The starting design is an antibody Fv modelled against a Rha family transcriptional regulator from Enterobacteriaceae, sitting mainly on helical parts of the target.

Target: MMLSTEIRMTSSEIAELTGKKHKNVIADCRTVFEALNLQSADFSADYIDAQKEFILDRDLTMTLVMGYSIPLRHRVARRLRELESLRGAMGMRVFEEVAA

Starting design: VH: EVQLVESGAEVKKPGSSVKVSCKASGGNFSLYYFTWVRQAPGQGLEWVGGFLPHYNITNYAQKFQGRVTITADESTSTAYMELTSLTSEDTAVYYCARGGPISPWILDPWGQGTLVTVSS VL: DIQLTQSPSSLSASVGDRVTITCQASQDIERELNWYQQKPGKAPNLLIYDAMILQTGVPSRFRGSGSGTDFTFTISSLQPEDIATYYCQQLYGGLITFGQGTRLEIK

This is the structural model for those sequences.
């Protein structure tokens, strides 16, 4: 059985990191989904006060932010790397203890 | 301005447990890494562990693995650290600190610290 | 685990002096090193992150440099309010460790 350590970023977190309004990030996500022939419902999740947000894998997150300014896409990319490092450190400790 | 306010000082007996709280005001609580760093009297800083609520990521320093549990209550914006099987060597000030919005390991701000004294 | 060794462990200097503190990592940590100041009886305070970037509001007399294994923290002109213990902190590989600290006193 394989455990995923990949980070899936949310549209609300991307809004926080970039300073964009959440509704605008949602609209950008819908544009990406349409261009890739994806259904937005497959990426929806509950958010605060009955609002919805999108959950994006690494490829979709990077596709989204490649349309943003260089500073904004760098912020998102760094956040992803740092979160993956934190999650990887948790997973590596578990495997190392079992293997030893 | 984000502020971290910790629970009050505690006096504990060896073999017992302590649970320290850290309440955050301001910001989006769930997106930040909350870490715990302790400092024994006259000694340096020692990382205990941390927790990122949104991604449910928990990290513990090897020294504390098995004795520490770090959790959070998002409804009250409060992080908790529980340390069990206390000895006198666990006497320290326990600081909570918040990681940055991009890098979870750049720690700012810090709480005021909670003194935990373990004695007979 | 990565170990951080600070030098010196304590230091006494006069107001106006240039103060230099070093931090040596047991392996290459790129630029993933931060510096903190802790005044007596207070929580630590972030001064420098990513080896050389000053946190907002930190006076320009503080400077960080280095990469790899050798890092330097400098106060260009020591002020009375700089009495504190200074810590380096590494974060490479998702694990946090601190140097042992450098206690700075004014003559």
């Amino acid at each position: 059985m394989m455990l995923s350590t990949e980070i899936r970023m949310t549209s609300s977190e991307i809004a926080e990191l970039t300073g964009k309004k959440h509704k605008n990030v949602i609209a950008d996500c819908r544009t990406v989904f349409e261009a890739l022939n994806l259904q937005s419902a497959d990426f929806s999740a509950d958010y605060i006060d009955a609002q919805k947000e999108f959950i994006l894998d690494r490829d979709l997150t990077m596709t989204l932010v490649m349309g943003y300014s260089i500073p904004l896409r760098h912020r998102v990319a760094r956040r992803l790397r740092e979160l993956e490092s934190l999650r990887g450190a948790m997973g590596m400790r578990v495997f190392e203890e079992v293997a030893a | 301005e984000v502020q971290l306010v910790e629970s009050g000082a505690e006096v504990k007996k060896p073999g017992s447990s302590v649970k320290v709280s850290c309440k955050a005001s301001g910001g989006n609580f769930s997106l930040y890494y909350f870490t715990w760093v302790r400092q024994a009297p006259g000694q340096g800083l020692e990382w205990v562990g941390g927790f990122l609520p949104h991604y449910n990521i928990t990290n513990y320093a090897q020294k504390f693995q098995g004795r520490v549990t770090i959790t959070a209550d998002e409804s009250t914006s409060t992080a908790y650290m529980e340390l069990t099987s206390l000895t006198s060597e666990d006497t320290a000030v326990y600081y909570c600190a918040r990681g940055g919005p991009i890098s979870p390991w750049i720690l700012d701000p810090w709480g005021q610290g909670t003194l935990v004294t373990v004695s007979s | 685990d990565i170990q951080l060794t600070q030098s010196p462990s304590s230091l006494s200097a006069s107001v106006g002096d240039r103060v230099t503190i070093t931090c040596q990592a047991s392996q290459d940590i790129e630029r993933e090193l931060n510096w903190y100041q802790q005044k007596p009886g207070k929580a630590p305070n972030l001064l420098i992150y990513d080896a050389m970037i000053l946190q907002t509001g930190v006076p320009s007399r503080f400077r960080g440099s280095g990469s790899g294994t050798d890092f330097t923290f400098t106060i260009s002109s020591l002020q009375p309010e700089d009495i504190a213990t200074y810590y380096c902190q590494q974060l490479y590989g998702g694990l946090i460790t601190f140097g042992q600290g450098t206690r700075l006193e004014i003559k």

H: and L: mark the binder's heavy and light chains, each numbered sequentially; unprefixed residues are the target's. H:L31 rests on E13 and E16, while H:Y55 lies against I7, E13 and L83. H:Y33, H:I57 and H:P104 gather around L86. H:I102 packs against R75 and R78, and L:E32 and L:D50 form salt bridges with R81 and R78, respectively.

Every structure here, and every gain or loss in binding, is computed rather than measured. Each step is compared with the parent sequence, the best design so far.

## Step 1

Does H to A at position H:54 (CDR-H2), with G to P at L:94 (CDR-L3), compromise binding?

Result: It doesn't; predicted binding strengthens, and both substitutions carry forward. The histidine only grazed T10 and E13, and alanine makes no lasting contact. The glycine brushed S85, L86 and A89, whereas proline packs against A89, although H:W105 loses its hydrogen bond to E82. Proline may stiffen the loop, but neither substitution is tested alone.

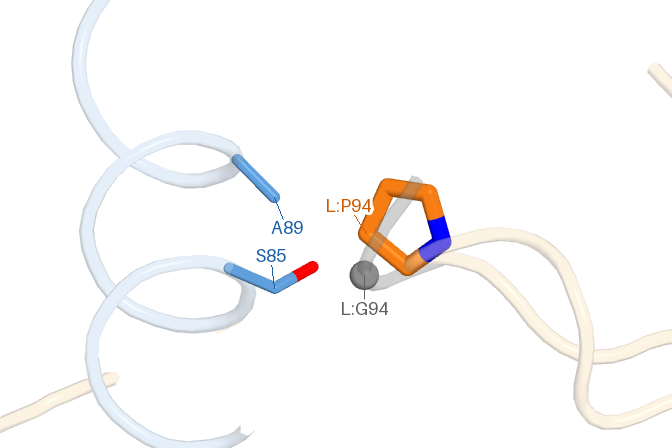
G to P at L:94 beside S85 and A89, with the old side chain gray, the new orange and target residues blue. Throughout, dashed lines are the polar contacts of just the one model drawn; the discussion ignores those that don't recur across predictions.

## Step 2

How does Y to R at H:33 (CDR-H1), with P to K at H:101 (CDR-H3), compare with the parent sequence?

Result: Its predicted binding falls far short. The tyrosine covered L86, and the proline's backbone hydrogen-bonded to R79. The variant has no reliable placement, so new contacts cannot explain the drop.

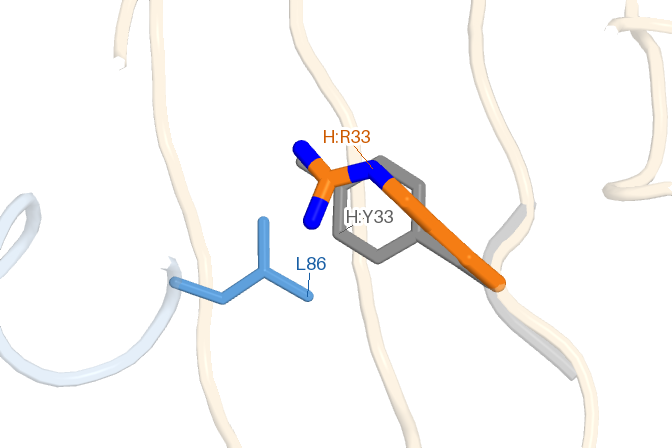
Y to R at H:33 near L86, laid onto the earlier design's pose.

## Step 3

Is P to K at H:101, with I to E at neighbouring H:102, harmful or helpful?

Result: Very harmful, the prediction suggests. Isoleucine lay against R75 and R78, where glutamate seems a natural charge partner, yet no convincing complex emerges. Matching charges on paper is evidently not enough.

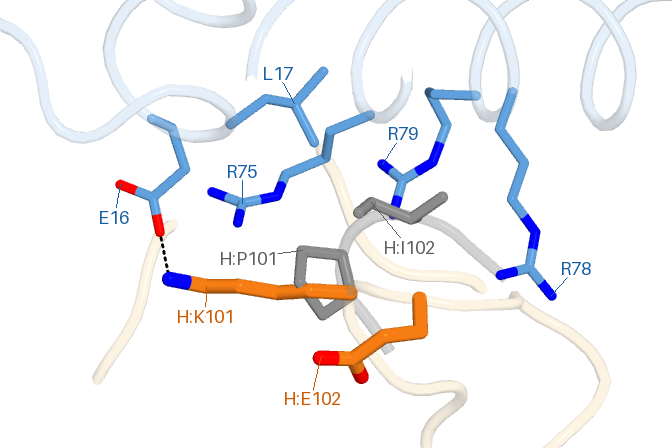
P to K at H:101 and I to E at H:102, with E16, L17, R75, R78 and R79.

## Step 4

Does T to P at H:58 (CDR-H2), with I to E at H:102, weaken binding?

Result: Yes, predicted binding suffers severely. Threonine only skimmed M90, but proline could distort its loop, and the isoleucine that rested on the arginines is gone too. With the pose uncertain, the cause stays open.

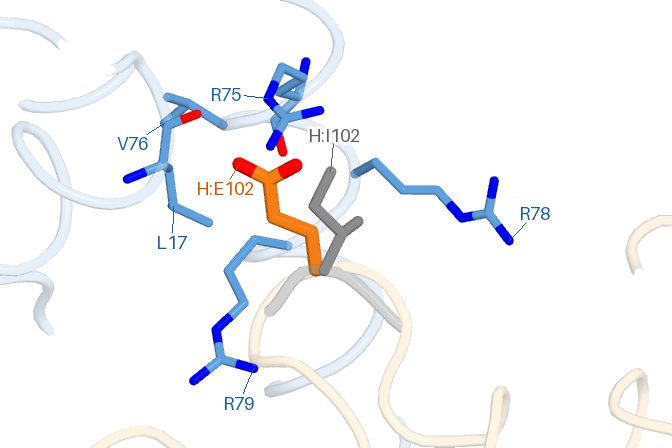
I to E at H:102 with L17, R75, V76, R78 and R79, laid onto the earlier design's pose.

## Step 5

Where does Y to N at H:55 (CDR-H2), with I to D at H:102, stand against the parent sequence?

Result: Far below it in predicted binding, with no dependable pose. The tyrosine packed against I7, E13 and L83 and hydrogen-bonded to E13 and the R8 backbone. Asparagine is probably too short to do the same, though aspartate may also contribute.

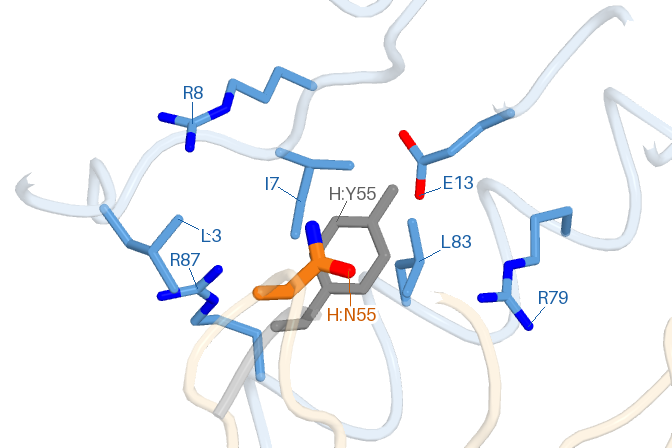
Y to N at H:55 among L3, I7, R8, E13, R79, L83 and R87.

## Step 6

Do N to K at H:28 (CDR-H1), P to K at H:101, I to E at H:102 and P to L at H:104 (CDR-H3) hurt or help?

Result: They help, by prediction, and all carry forward. H:K28 packs against E16, which asparagine only grazed. H:K101 keeps the backbone bond to R79, reaches E16 and L17, and hydrogen-bonds to the E16 backbone. H:E102 trades packing for a salt bridge with R75 and a backbone bond to R78. H:L104 retains proline's contacts with E82 and L86, adds R79, and bonds to E82 through its backbone. H:N59 loses its bond to the L86 backbone.

The same H:101 and H:102 pair fared badly in step 3, so the difference lies with H:28, H:104 or both. Perhaps replacing the second proline, which frees a backbone NH, lets the loop seat its new charges.

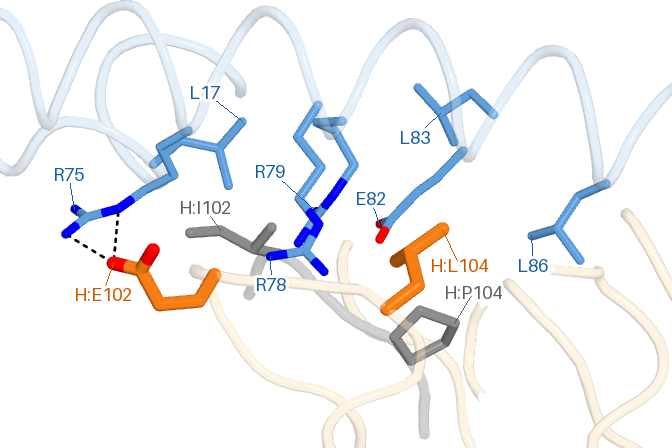
I to E at H:102 and P to L at H:104, with L17, R75, R78, R79, E82, L83 and L86.

## Step 7

Does L to S at L:95 (CDR-L3) compromise binding?

Result: No, predicted binding is intact, and the parent sequence stays. Neither side chain keeps contact with the target, which probably explains the indifference.

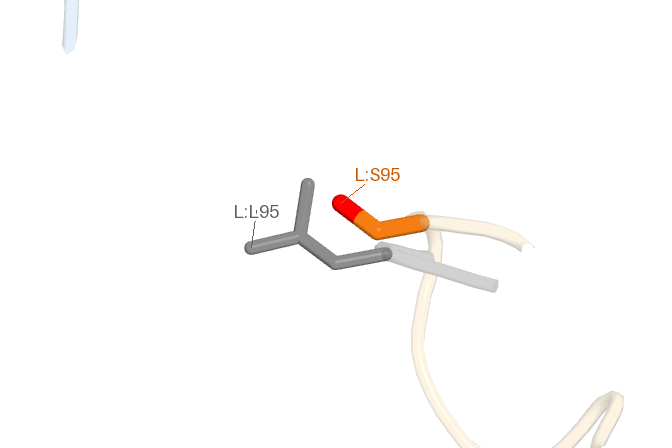
L to S at L:95, with no target residue close enough to draw.

## Step 8

How does F to S at H:51 (CDR-H2) compare with the parent sequence?

Result: It matches closely in predicted affinity and is not kept. Neither the ring nor the small polar replacement engages the target steadily.

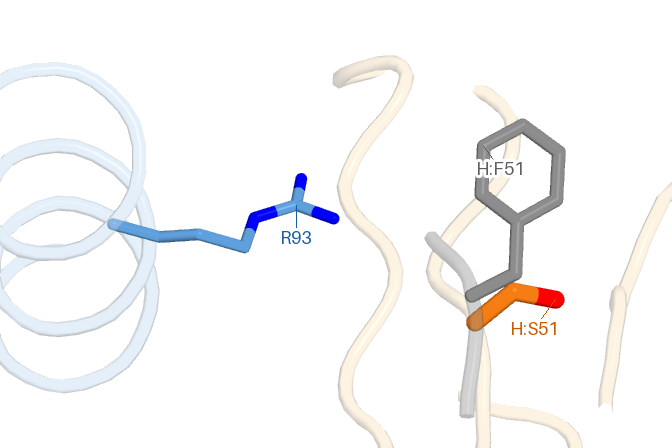
F to S at H:51, shown with R93.

## Step 9

Are T to S at H:58, K to H at H:101, L to S at H:104 and D to S at L:50 (CDR-L2) harmful or helpful?

Result: Very harmful in the model, which finds no trustworthy pose. Beyond the faint M90 contact, these replace the lysine on E16, the leucine on R79, E82 and L86, and the aspartate paired with R78. Losing charge and bulk together is a plausible cause.

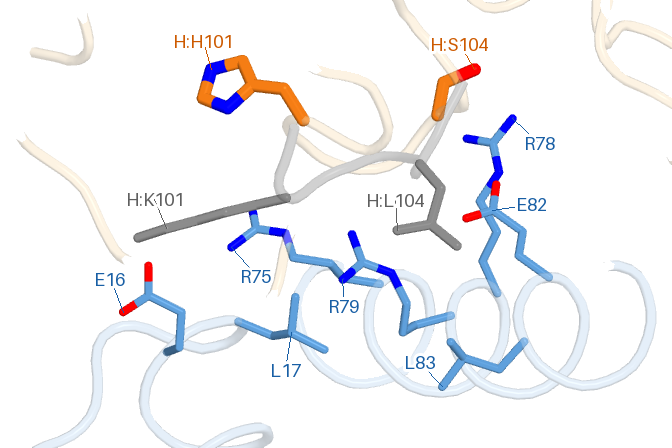
K to H at H:101 and L to S at H:104 near E16, R79 and E82, laid onto the earlier design's pose.

## Step 10

Does Y to F at H:55, with N to S at H:56 (CDR-H2), weaken binding?

Result: Yes, predicted binding weakens. Phenylalanine still meets L83, but loses the packing on E13 and the hydrogen bonds to E13 and the R8 backbone. Serine gives up asparagine's faint touch on M90, while H:L31 gains L17. The missing hydroxyl is the likelier cause, though it is not isolated.

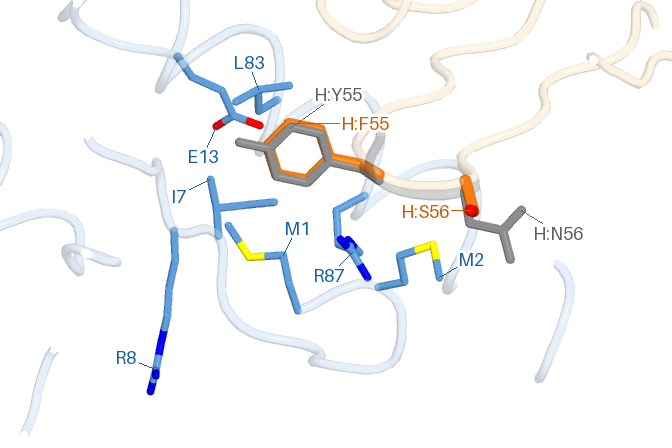
Y to F at H:55 and N to S at H:56, near I7, R8, E13, L83 and R87.

## Step 11

How does a variant with Y to F at H:55, I to P at H:57 (CDR-H2), T to S at H:58 and L to D at H:104 compare?

Result: It falls far short in predicted binding and cannot be placed reliably. The tyrosine hydroxyl goes, as do the isoleucine and leucine covering L86. Aspartate near E82 could add repulsion.

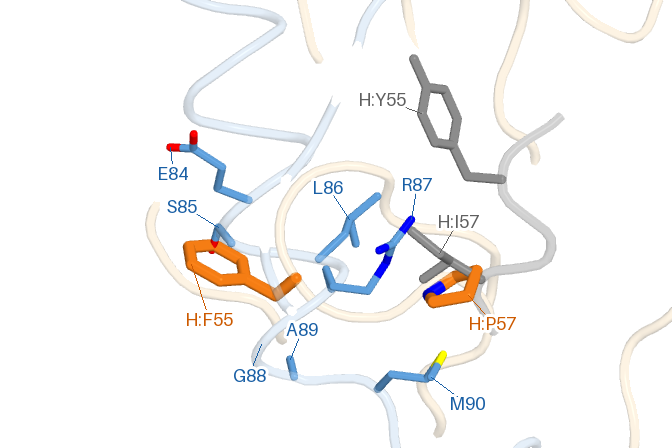
Y to F at H:55 and I to P at H:57 near L86, R87 and M90, laid onto the earlier design's pose.

## Step 12

Do Y to N at H:32 (CDR-H1), I to R at H:57, K to E at H:101 and P to F at L:94 hurt or help?

Result: They hurt predicted binding badly, leaving the pose unresolved. H:Y32 and H:K101 both engaged E16, which glutamate might repel. H:I57 and L:P94 both lay against L86, where larger replacements may fit poorly.

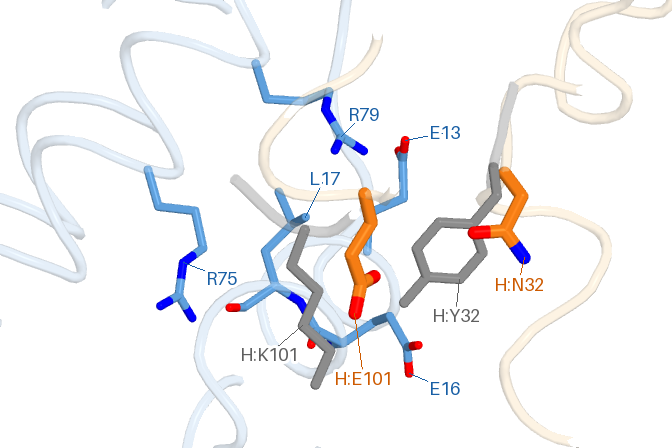
Y to N at H:32 and K to E at H:101 near E13, E16 and L17, laid onto the earlier design's pose.

## Step 13

Does F to L at H:51 compromise binding?

Result: No, predicted binding holds, and the parent sequence stays. Like phenylalanine and serine, leucine makes no lasting target contact here.

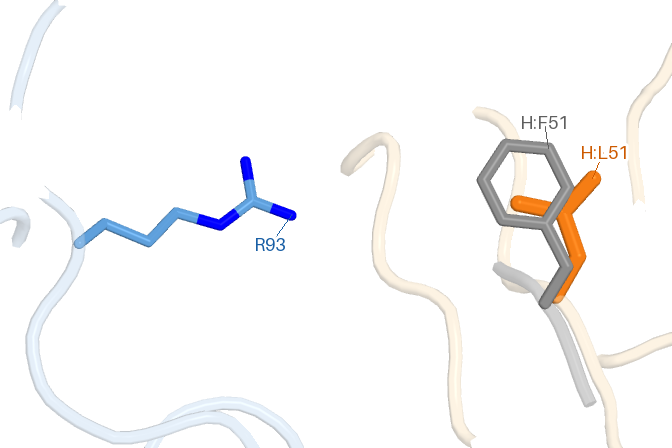
F to L at H:51, shown with R93.

## Step 14

How does W to L at H:105 (CDR-H3) compare with the parent sequence?

Result: It outperforms it in predicted binding and carries forward. Tryptophan packed against E82 and L86, which leucine only brushes. Yet H:L104 now reaches L83 and H:N59 regains the L86 backbone, although H:K101 loses its backbone bond to R79. The smaller residue may let its neighbours settle better.

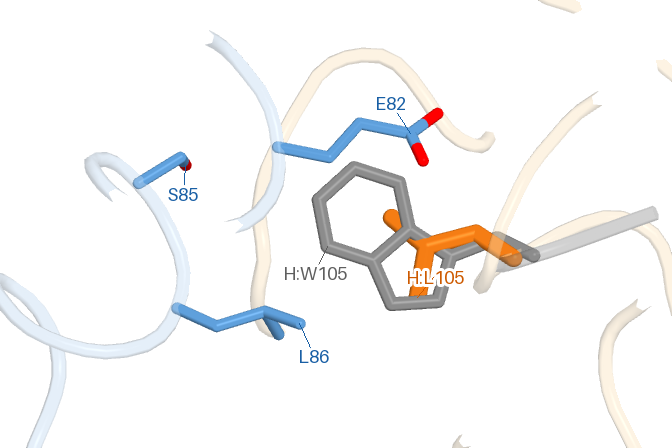
W to L at H:105 beside E82, S85 and L86.

## Step 15

Is Y to W at H:55, with N to V at H:59 (CDR-H2), harmful or helpful?

Result: Harmful, the prediction suggests. Tryptophan keeps the R8 backbone bond, swaps I7 for M9 and adds a backbone bond to R87, but loses the hydrogen bond to E13. Valine packs against L86 and A89, but cannot make asparagine's bond to the L86 backbone. H:L104 also leaves L86. The new contacts apparently fail to repay these losses.

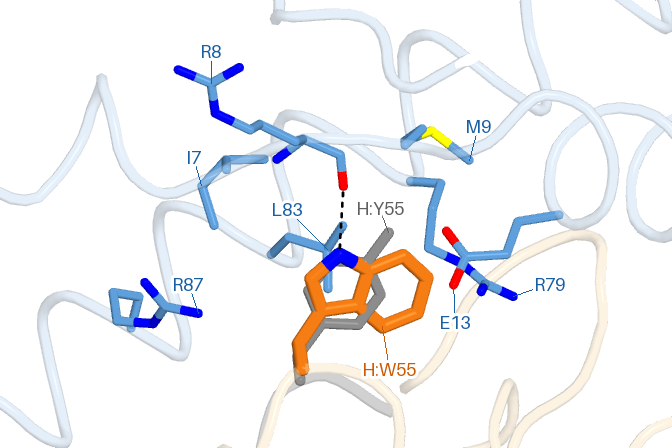
Y to W at H:55 among I7, R8, M9, E13, R79, L83 and R87.

## Step 16

Does Y to R at H:33, with T to E at H:58, weaken binding?

Result: No, predicted binding is about level, and the parent sequence stays. Arginine packs against L86 as tyrosine did, presumably through its long carbon chain, and glutamate, like threonine, only skims M90. A backbone bond to R79 is lost at H:L31 and regained at H:K101. The arginine, part of step 2's large drop, is tolerated in this setting.

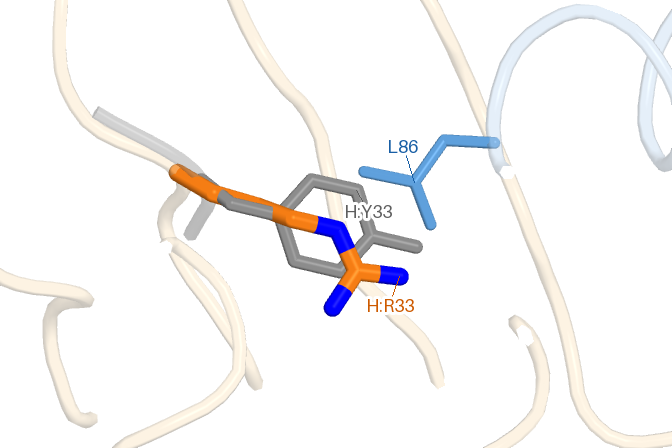
Y to R at H:33 beside L86.

## What the target wants

The best design combines steps 1, 6 and 14, and is predicted to bind far better than the start, with a confidently modelled interface.

Final design: VH: EVQLVESGAEVKKPGSSVKVSCKASGGKFSLYYFTWVRQAPGQGLEWVGGFLPAYNITNYAQKFQGRVTITADESTSTAYMELTSLTSEDTAVYYCARGGKESLLILDPWGQGTLVTVSS VL: DIQLTQSPSSLSASVGDRVTITCQASQDIERELNWYQQKPGKAPNLLIYDAMILQTGVPSRFRGSGSGTDFTFTISSLQPEDIATYYCQQLYGPLITFGQGTRLEIK

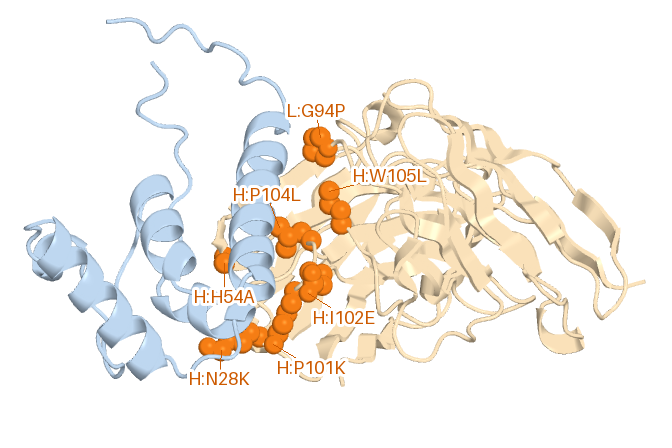
The final complex, with the target pale blue, the binder pale orange and side chains that differ from the start as orange spheres.

The predictions favor lysines at H:28 and H:101 and tyrosine at H:32 facing E16, with acidic H:E102, L:E32 and L:D50 facing R75, R78 and R81. The H:101 and H:102 charges pay off only alongside H:K28 and H:L104.

Around L83 and L86, they favor nonpolar packing from H:L104, H:I57 and L:P94, with H:N59 bonding to the L86 backbone and leucine rather than tryptophan at H:105. Tyrosine is preferred at H:55, where it both packs and hydrogen-bonds to E13 and the R8 backbone. H:51 and L:95 appear tolerant.

Although these substitutions are never tested alone, the predictions argue against replacing H:Y55, putting a small polar or acidic residue at H:104, or pointing a negative charge at E16.